# Mutating a minibinder against an NADPH-dependent FMN reductase-like protein

The target was an NADPH-dependent FMN reductase-like domain-containing protein from Actinomycetes.

Target sequence: MSHYVILLGSLRADSTNRQLAEAFAGTLPDGDDAAIFEPLREVPFYDEDLDVTGHEPGAARQLRATVAAADAVVIVTPEHNHTAPAVIINAIEWLARPRGKSALLRKPVLMLGATPGPRAVAGAIAVLREALAAAHADVVATDYTWGDVYHVLDGRHPGEVDEIVGVLHKARTELEAIVADRPEASPE

Starting binder sequence: SLRRRYRKVIAFLSEGALGDLEPEEYAEEAYEEAKVVAKILGIFDEELLKEVVEEAVEEFKKEKEEQ

In silico complex, binder last:
């Protein structure tokens, strides 16, 4: 049984990327789950003065512990100003610490994203890959993104678009392969 | 297994926020902090979490006695 946590780069309730996250969760086999980390808005900006053992902010502790317990992280993000949303970069800053024992160390990560523009989240993905590599996460090599997303969806939920669902199954399969290769996948 | 996930959560918390607690305080805080995480992940099972916390409390006490 696999349990994934989704880090969603859009905080608004009706976002296309939230719908994409829901569609990804819908591809999972019975017994597997993906859940959006809803308290992401409550995680304060990273500050070394706050990152003190025993006194960490509650939402930051919850983020770290949730990612540590998950089999993988799924990042679902738009692109803001040709780069990654601040909320995702902030989450990575908290998750990359403590050094040597971070929740991201060797953590499988899948990146998904959608944008109205034609570049298909390319700027955000590039920034995130560099940050995740510095944190020593095990990132799925393929970027699964959509440009021109309002045209592609034509008012439908992504889970209703057969072509999108087919790509999401491919993304899931690639993520599952990395998850299965982890040493910790065995000791049950 | 769900036990393995609960152990991971508690171990992570024990190296951080919970690690400085006295053994008397550890059991309640470990349960409550792990419960929040388990609910976020959609994997909360009250009886199983209590069992795993009890196991963790015994290990925590041994480590404190060795310090």
């Amino acid at each position: 049984m696999s349990h994934y946590v989704i880090l969603l780069g859009s905080l608004r309730a009706d976002s296309t990327n939230r719908q994409l996250a829901e569609a990804f969760a819908g591809t999972l086999p019975d017994g597997d789950d993906a859940a959006i980390f809803e308290p992401l808005r409550e995680v304060p900006f990273y500050d070394e003065d706050l990152d003190v053992t025993g006194h960490e902010p509650g939402a930051a502790r919850q983020l770290r512990a949730t990612v540590a317990a998950a089999d993988a992280v799924v990042i679902v993000t738009p692109e803001h100003n040709h780069t990654a949303p601040a909320v995702i970069i902030n989450a990575i800053e908290w998750l990359a610490r403590p050094r040597g024992k971070s929740a991201l160390l060797r953590k499988p990560v899948l990146m998904l994203g959608a944008t109205p523009g034609p570049r298909a989240v390319a700027g955000a993905i590039a920034v995130l890959r560099e940050a995740l590599a510095a944190a020593h996460a095990d990132v799925v090599a393929t970027d699964y993104t959509w440009g021109d997303v309002y045209h592609v969806l034509d008012g439908r939920h992504p889970g209703e678009v057969d072509e999108i669902v087919g790509v999401l199954h491919k993304a899931r399969t690639e993520l599952e392969a990395i998850v299965a290769d982890r040493p910790e996948a065995s000791p049950e | 297994s769900l036990r393995r996930r609960y152990r991971k959560v508690i171990a992570f918390l024990s190296e951080g926020a919970l690690g400085d607690l006295e053994p008397e305080e550890y059991a309640e805080e470990a349960y409550e902090e792990a419960k929040v995480v388990a609910k976020i992940l959609g994997i909360f099972d009250e009886e199983l979490l209590k069992e795993v916390v009890e196991e963790a409390v015994e290990e925590f006490k041994k480590e404190k006695e060795e310090q």

All structures and binding effects described here, however believable, were computed rather than measured.

## 1. V9A and F12S

The first mutant combined V9A and F12S in the binder's first helix. It ranked higher than the starting design and became the parent sequence. The model had been unable to place the starting binder reliably, but now Ser12 rested against target Ala65, and Ala9 grazed target Ala65 and Ala69. Smaller side chains may have let the binder approach this target helix, although neither mutation was tested alone.

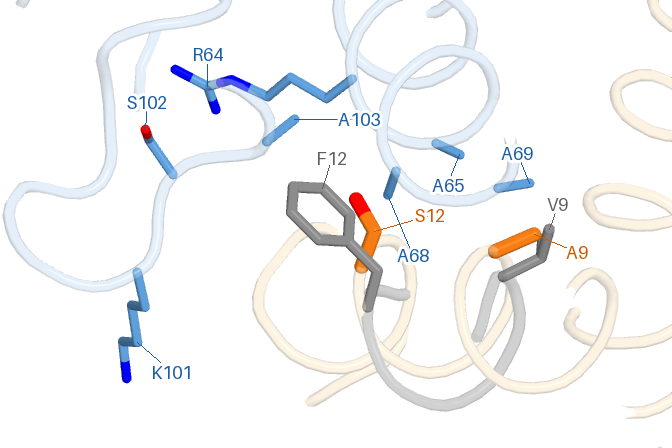
V9A and F12S near target Ala65, Ala68 and Ala69, with old side chains in gray, new ones in orange and target residues in blue. Dashes in these pictures mark polar contacts in a single prediction; a bond that most other predictions lack is treated as absent in the text.

## 2. L41M

L41M, in the second helix, was predicted to improve binding and was kept. Leu41 had lain against target Val5, Thr66 and Ala69, whereas Met41 reached His3 on a target strand. Elsewhere, binder Arg4 gained a salt bridge to target Asp71, and binder Arg5 and Lys8 met target Ser2 and Ala69, respectively. Methionine's longer, flexible chain perhaps allowed a better overall fit.

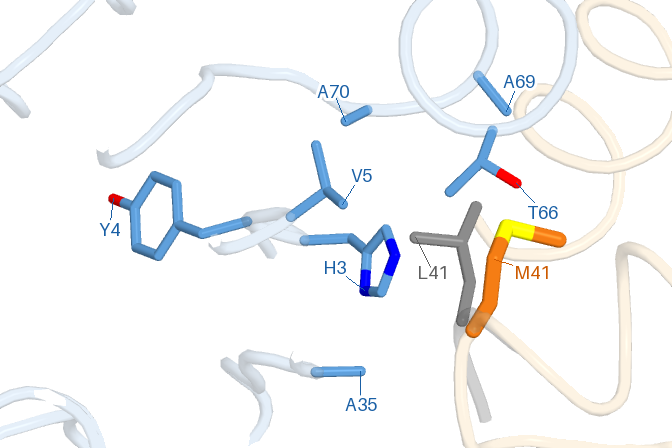
L41M among target His3, Val5, Thr66 and Ala69.

## 3. S12I

With S12I, predicted binding was far weaker, so the parent sequence stood. Ser12 had sat against target Ala65, but the mutant had no dependable docking arrangement. A branched, hydrophobic side chain apparently suited this spot poorly, which also fitted the earlier gain when binder Phe12 was replaced.

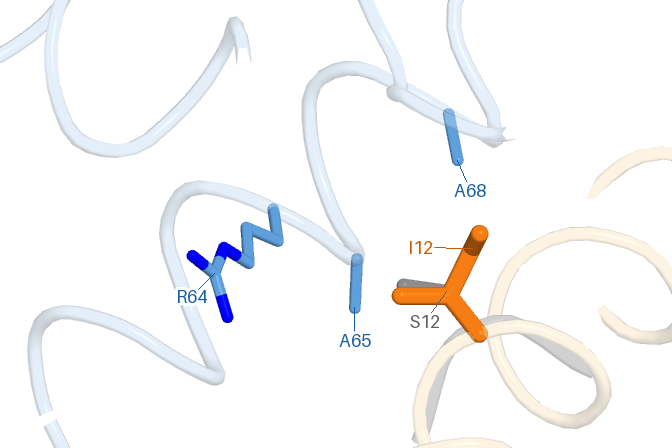
S12I beside target Arg64, Ala65 and Ala68.

## 4. I40W

The I40W mutant, altered late in the second helix, underperformed in silico and was dropped. Like Ile40, Trp40 contacted target Phe37, Pro39 and Gln62; it also reached target Glu38 and hydrogen-bonded to Gln62. The contacts did not explain the decline, though the bulky ring may have been awkward to accommodate.

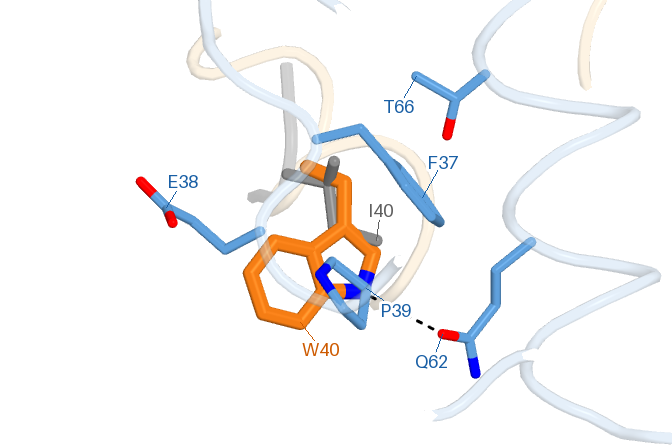
I40W with target Phe37, Glu38, Pro39 and Gln62.

## 5. S12E and A38L

Together, S12E and A38L left predicted binding about the same, and neither was kept. Glu12 extended serine's contact with target Ala65 to Arg64 and Ala68, while binder position 38 stayed off the interface. Binder Arg5 exchanged its contact with target Ser2 for a hydrogen bond to the target's Ala69 backbone. Binder Met41 gained target Thr66, and binder Lys8 lost target Ala68. Position 12 thus seemed to tolerate a longer side chain that was polar and flexible.

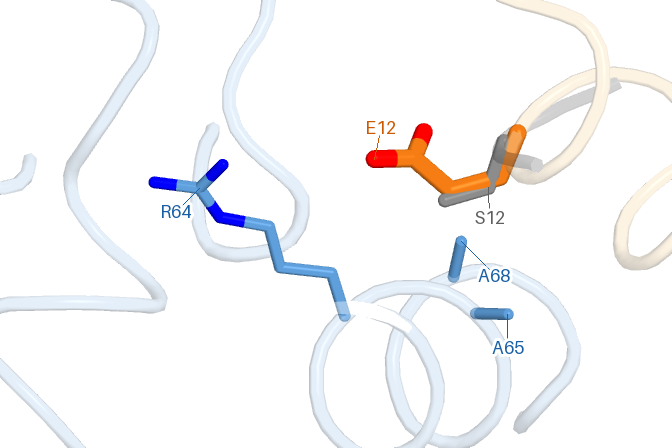
S12E alongside target Arg64, Ala65 and Ala68.

## 6. A17L, I40A and I43L

The mutant carrying A17L, I40A and I43L ranked far lower and was discarded. In the parent sequence, loop residue Ala17 touched target Gly54 and Arg61, and its backbone hydrogen-bonded to target Glu56. Binder Ile40 covered target Phe37, Pro39 and Gln62, while binder Ile43 only skimmed target Asp33. No reliable complex emerged afterward. Crowding at position 17 or lost hydrophobic surface at position 40 could each have contributed.

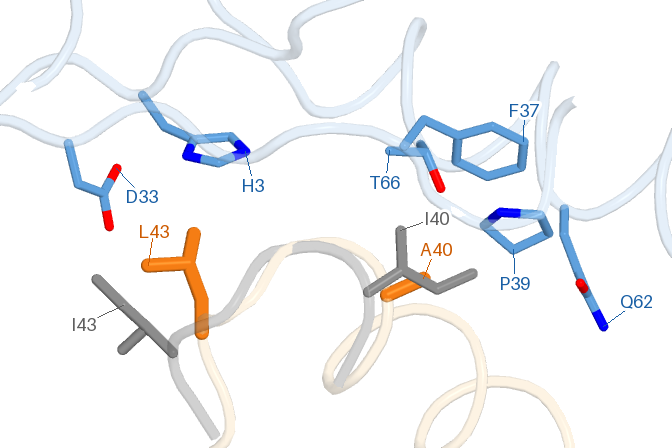
I40A and I43L near target His3, Asp33, Phe37 and Pro39.

## 7. R5Q, S12E and E33R

By the model, R5Q, S12E and E33R made the design far less likely to bind, and they were rejected. Binder Arg5 had formed a salt bridge with target Asp71, hydrogen-bonded to the target's Met1 backbone and touched its Ser2, His3 and Ala69. Binder Glu33 had paired with target Arg61, so arginine there would be expected to repel it. The mutant could not be placed with confidence. Since S12E had been tolerated earlier, the other two mutations were the likelier causes.

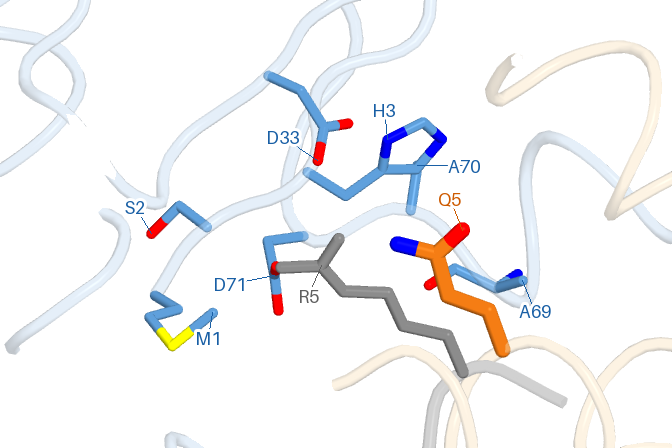
R5Q, overlaid on the parent's pose, near target Met1, His3 and Asp71.

## 8. G42D

G42D, in the loop after the second helix, was predicted to impair binding and was not retained. Both glycine and aspartate only brushed target Ala35, but binder Arg5 lost its links to target Met1, Ser2 and Asp71. Glycine permits backbone shapes that other residues resist, so replacing it may have shifted the binder.

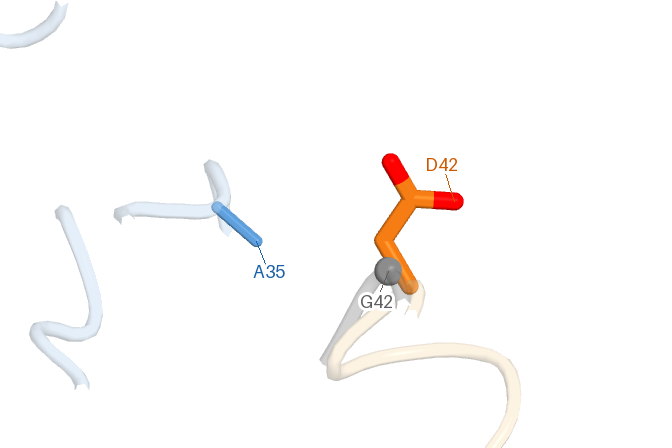
G42D next to target Ala35.

## 9. R5M and K8W

Pairing R5M with K8W in the first helix gave far weaker predicted binding, leaving the parent sequence unchanged. Lys8 had rested on target Ala68 and Ala69, close to the similarly charged target Arg182. Tryptophan removed that charge but added bulk, and methionine could not reproduce Arg5's salt bridge to target Asp71. Either change might explain why the model found no convincing placement.

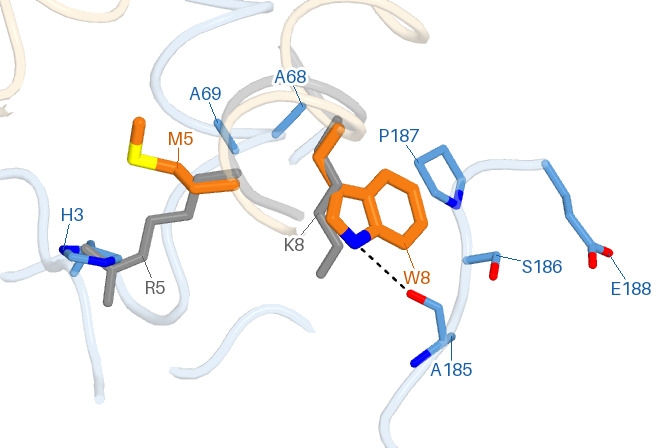
R5M and K8W near target His3, Ala68 and Ala69.

## 10. E33Q

E33Q, in the second helix, ranked lower and was set aside. The salt bridge from Glu33 to target Arg61 gave way to a faint contact, and binder Arg5 lost touch with target Ser2. Because glutamine is nearly the same size as glutamate, the result suggested that the negative charge itself mattered.

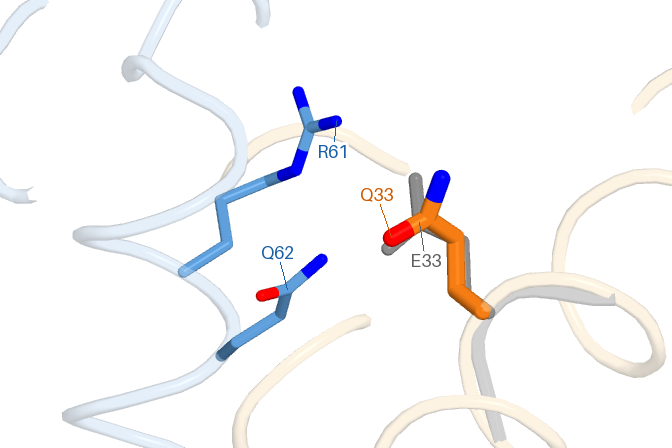
E33Q beside target Arg61 and Gln62.

## 11. K8M, D20V and I40V

The K8M, D20V and I40V mutant greatly underperformed in silico and was not carried forward. Binder Lys8 had contacted target Ala68 and Ala69, and the binder's loop residue Asp20 had grazed target Thr53 and Gly54. Shortening Ile40 may have loosened its fit against target Phe37, Pro39 and Gln62, but with three mutations and no trustworthy complex, the cause remained open.

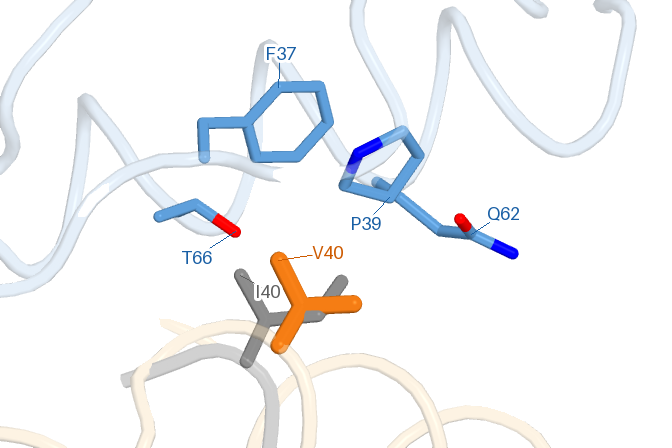
I40V with target Phe37, Pro39, Gln62 and Thr66.

## 12. M41N

Predicted binding was far weaker with M41N, so methionine stayed. Met41 had leaned on target His3, whereas the mutant had no well-defined position on the target. Asparagine was probably too short and polar for a partly hydrophobic site.

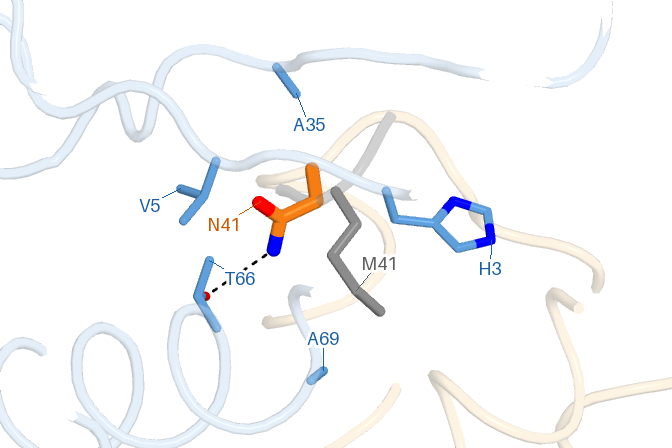
M41N among target His3, Val5, Ala35 and Thr66.

## 13. E15L and V36M

Combining E15L and V36M made binding less likely, by the model, and both were dropped. In the binder's loop, Leu15 settled against target Lys101, which glutamate had scarcely reached. In its second helix, Met36 made only a marginal contact with target Gln62, where valine had fitted closely. Binder Arg5 also lost target Ser2. These losses may have outweighed the new contact.

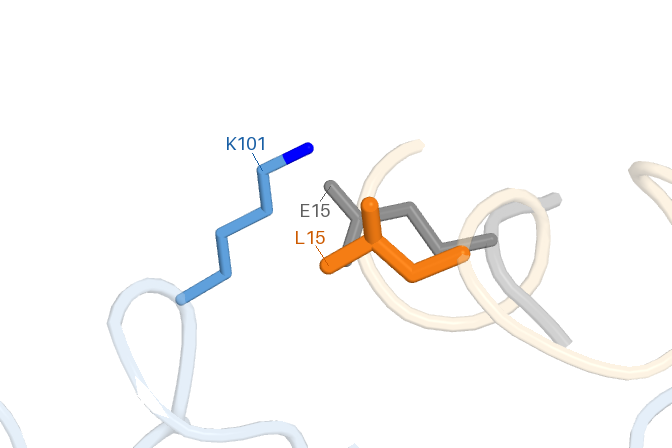
E15L next to target Lys101.

## 14. R5F

R5F was predicted to improve binding greatly, and this mutant became the parent sequence. Phe5 gave up arginine's polar links to target Met1 and Asp71 and nestled against target His3, Ala69 and Ala70. A flat, nonpolar ring plausibly matched the histidine ring and alanine methyl groups better.

Binder Ser1 gained a backbone-to-backbone hydrogen bond with target Met1, and binder Arg4 a salt bridge with target Glu184. Binder Met41 moved from target His3 to Val5, while binder Lys8 and Val37 lost target Ala68 and Ala65, respectively.

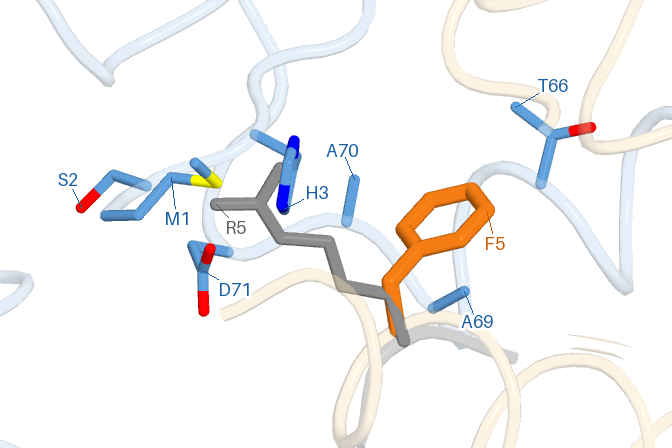
R5F among target His3, Ala69, Ala70 and Asp71.

## 15. S14T, G19L and L21M

The mutant with S14T, G19L and L21M outperformed the parent sequence in silico and replaced it. These positions, at the end of the first helix and in the following loop, made no lasting target contact before or after. However, the backbone of binder Leu13 gained a hydrogen bond to target Arg61. The benefit may have come indirectly through loop shape, and no single mutation could be credited.

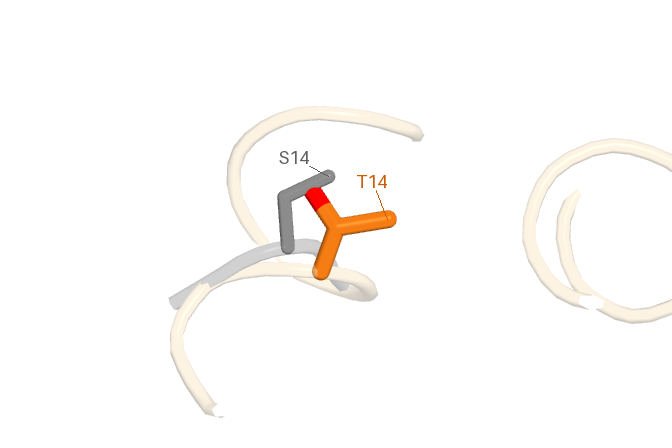
S14T, with no target residue near enough to be shown.

## 16. F5Y, E15T and V36Q

F5Y, E15T and V36Q together ranked far lower and were discarded. Tyr5 kept phenylalanine's contacts with target His3, Ala69 and Ala70. Thr15 lost the salt bridge that Glu15 had by then formed with target Lys101, and Gln36 only skimmed target Gln62, against which valine had rested. Those losses offered a plausible explanation, though a cost from tyrosine's hydroxyl could not be excluded.

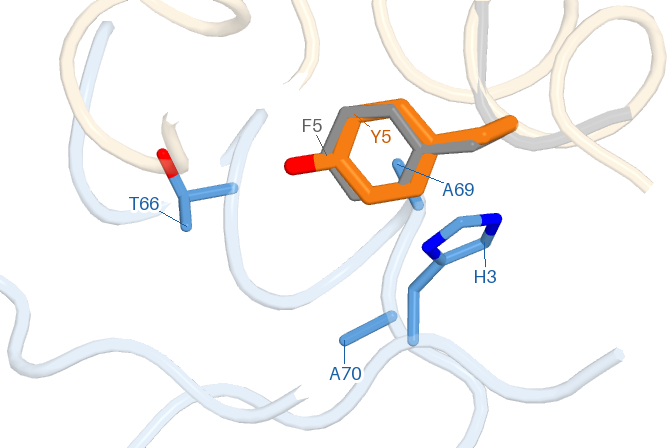
F5Y near target His3, Ala69 and Ala70.

## 17. M41W

M41W was predicted to impair binding severely and was rejected. Met41 had fitted among target Val5, Ala35 and Thr66, and with tryptophan the model could no longer dock the binder reliably. The rigid ring was probably too large for this space between the target's strands and helix.

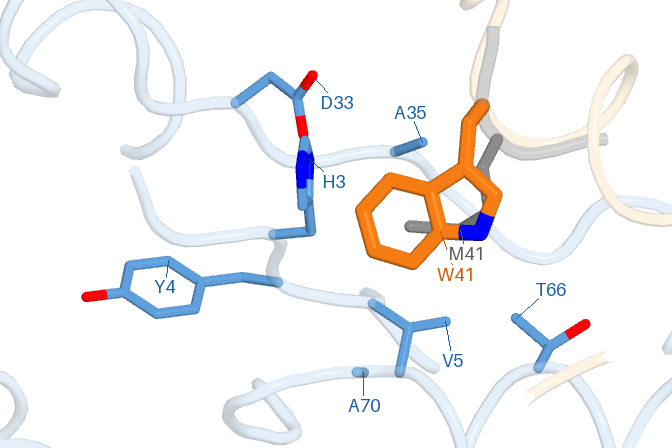
M41W among target His3, Val5, Ala35 and Thr66.

## The best design and what the target favored

Mutant 15 was the best overall and ranked far higher than the start, with a confidently modelled interface. It carried R5F, V9A, F12S, S14T, G19L, L21M and L41M.

Final binder sequence: SLRRFYRKAIASLTEGALLDMEPEEYAEEAYEEAKVVAKIMGIFDEELLKEVVEEAVEEFKKEKEEQ

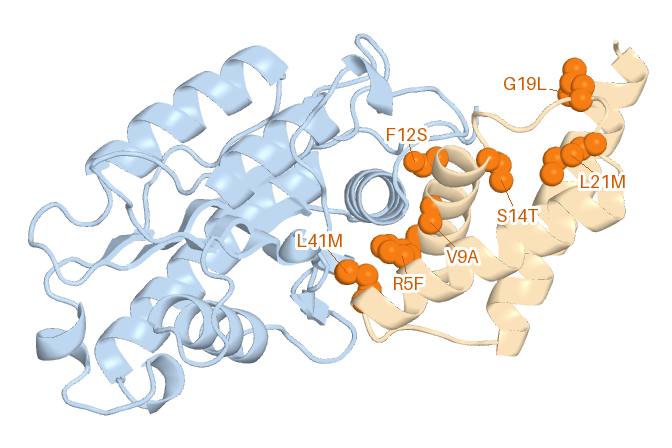
The whole final complex, with the target in pale blue, the binder in pale orange and side chains that differ from the start as orange spheres.

The predictions favored hydrophobic side chains of the right shape at the center of the interface. Binder Phe5 lay against target His3, Ala69 and Ala70, binder Ile40 against target Phe37, Pro39 and Gln62, and the flexible binder Met41 against target Val5, Ala35 and Thr66. They also favored a polar residue such as serine at binder position 12, facing target Ala65, and a negative charge at position 33, facing target Arg61. Binder Glu15 and Val36, opposite target Lys101 and Gln62, looked worth keeping, although they were changed only in combination.

The predictions argued against tryptophan at binder position 40 or 41, asparagine at 41, isoleucine at 12, aspartate in place of Gly42, and removing the charge of Glu33. Fit appeared to matter more than adding contacts: binder Trp40 touched more of the target yet ranked lower, while binder Phe5 surrendered a salt bridge and ranked far higher.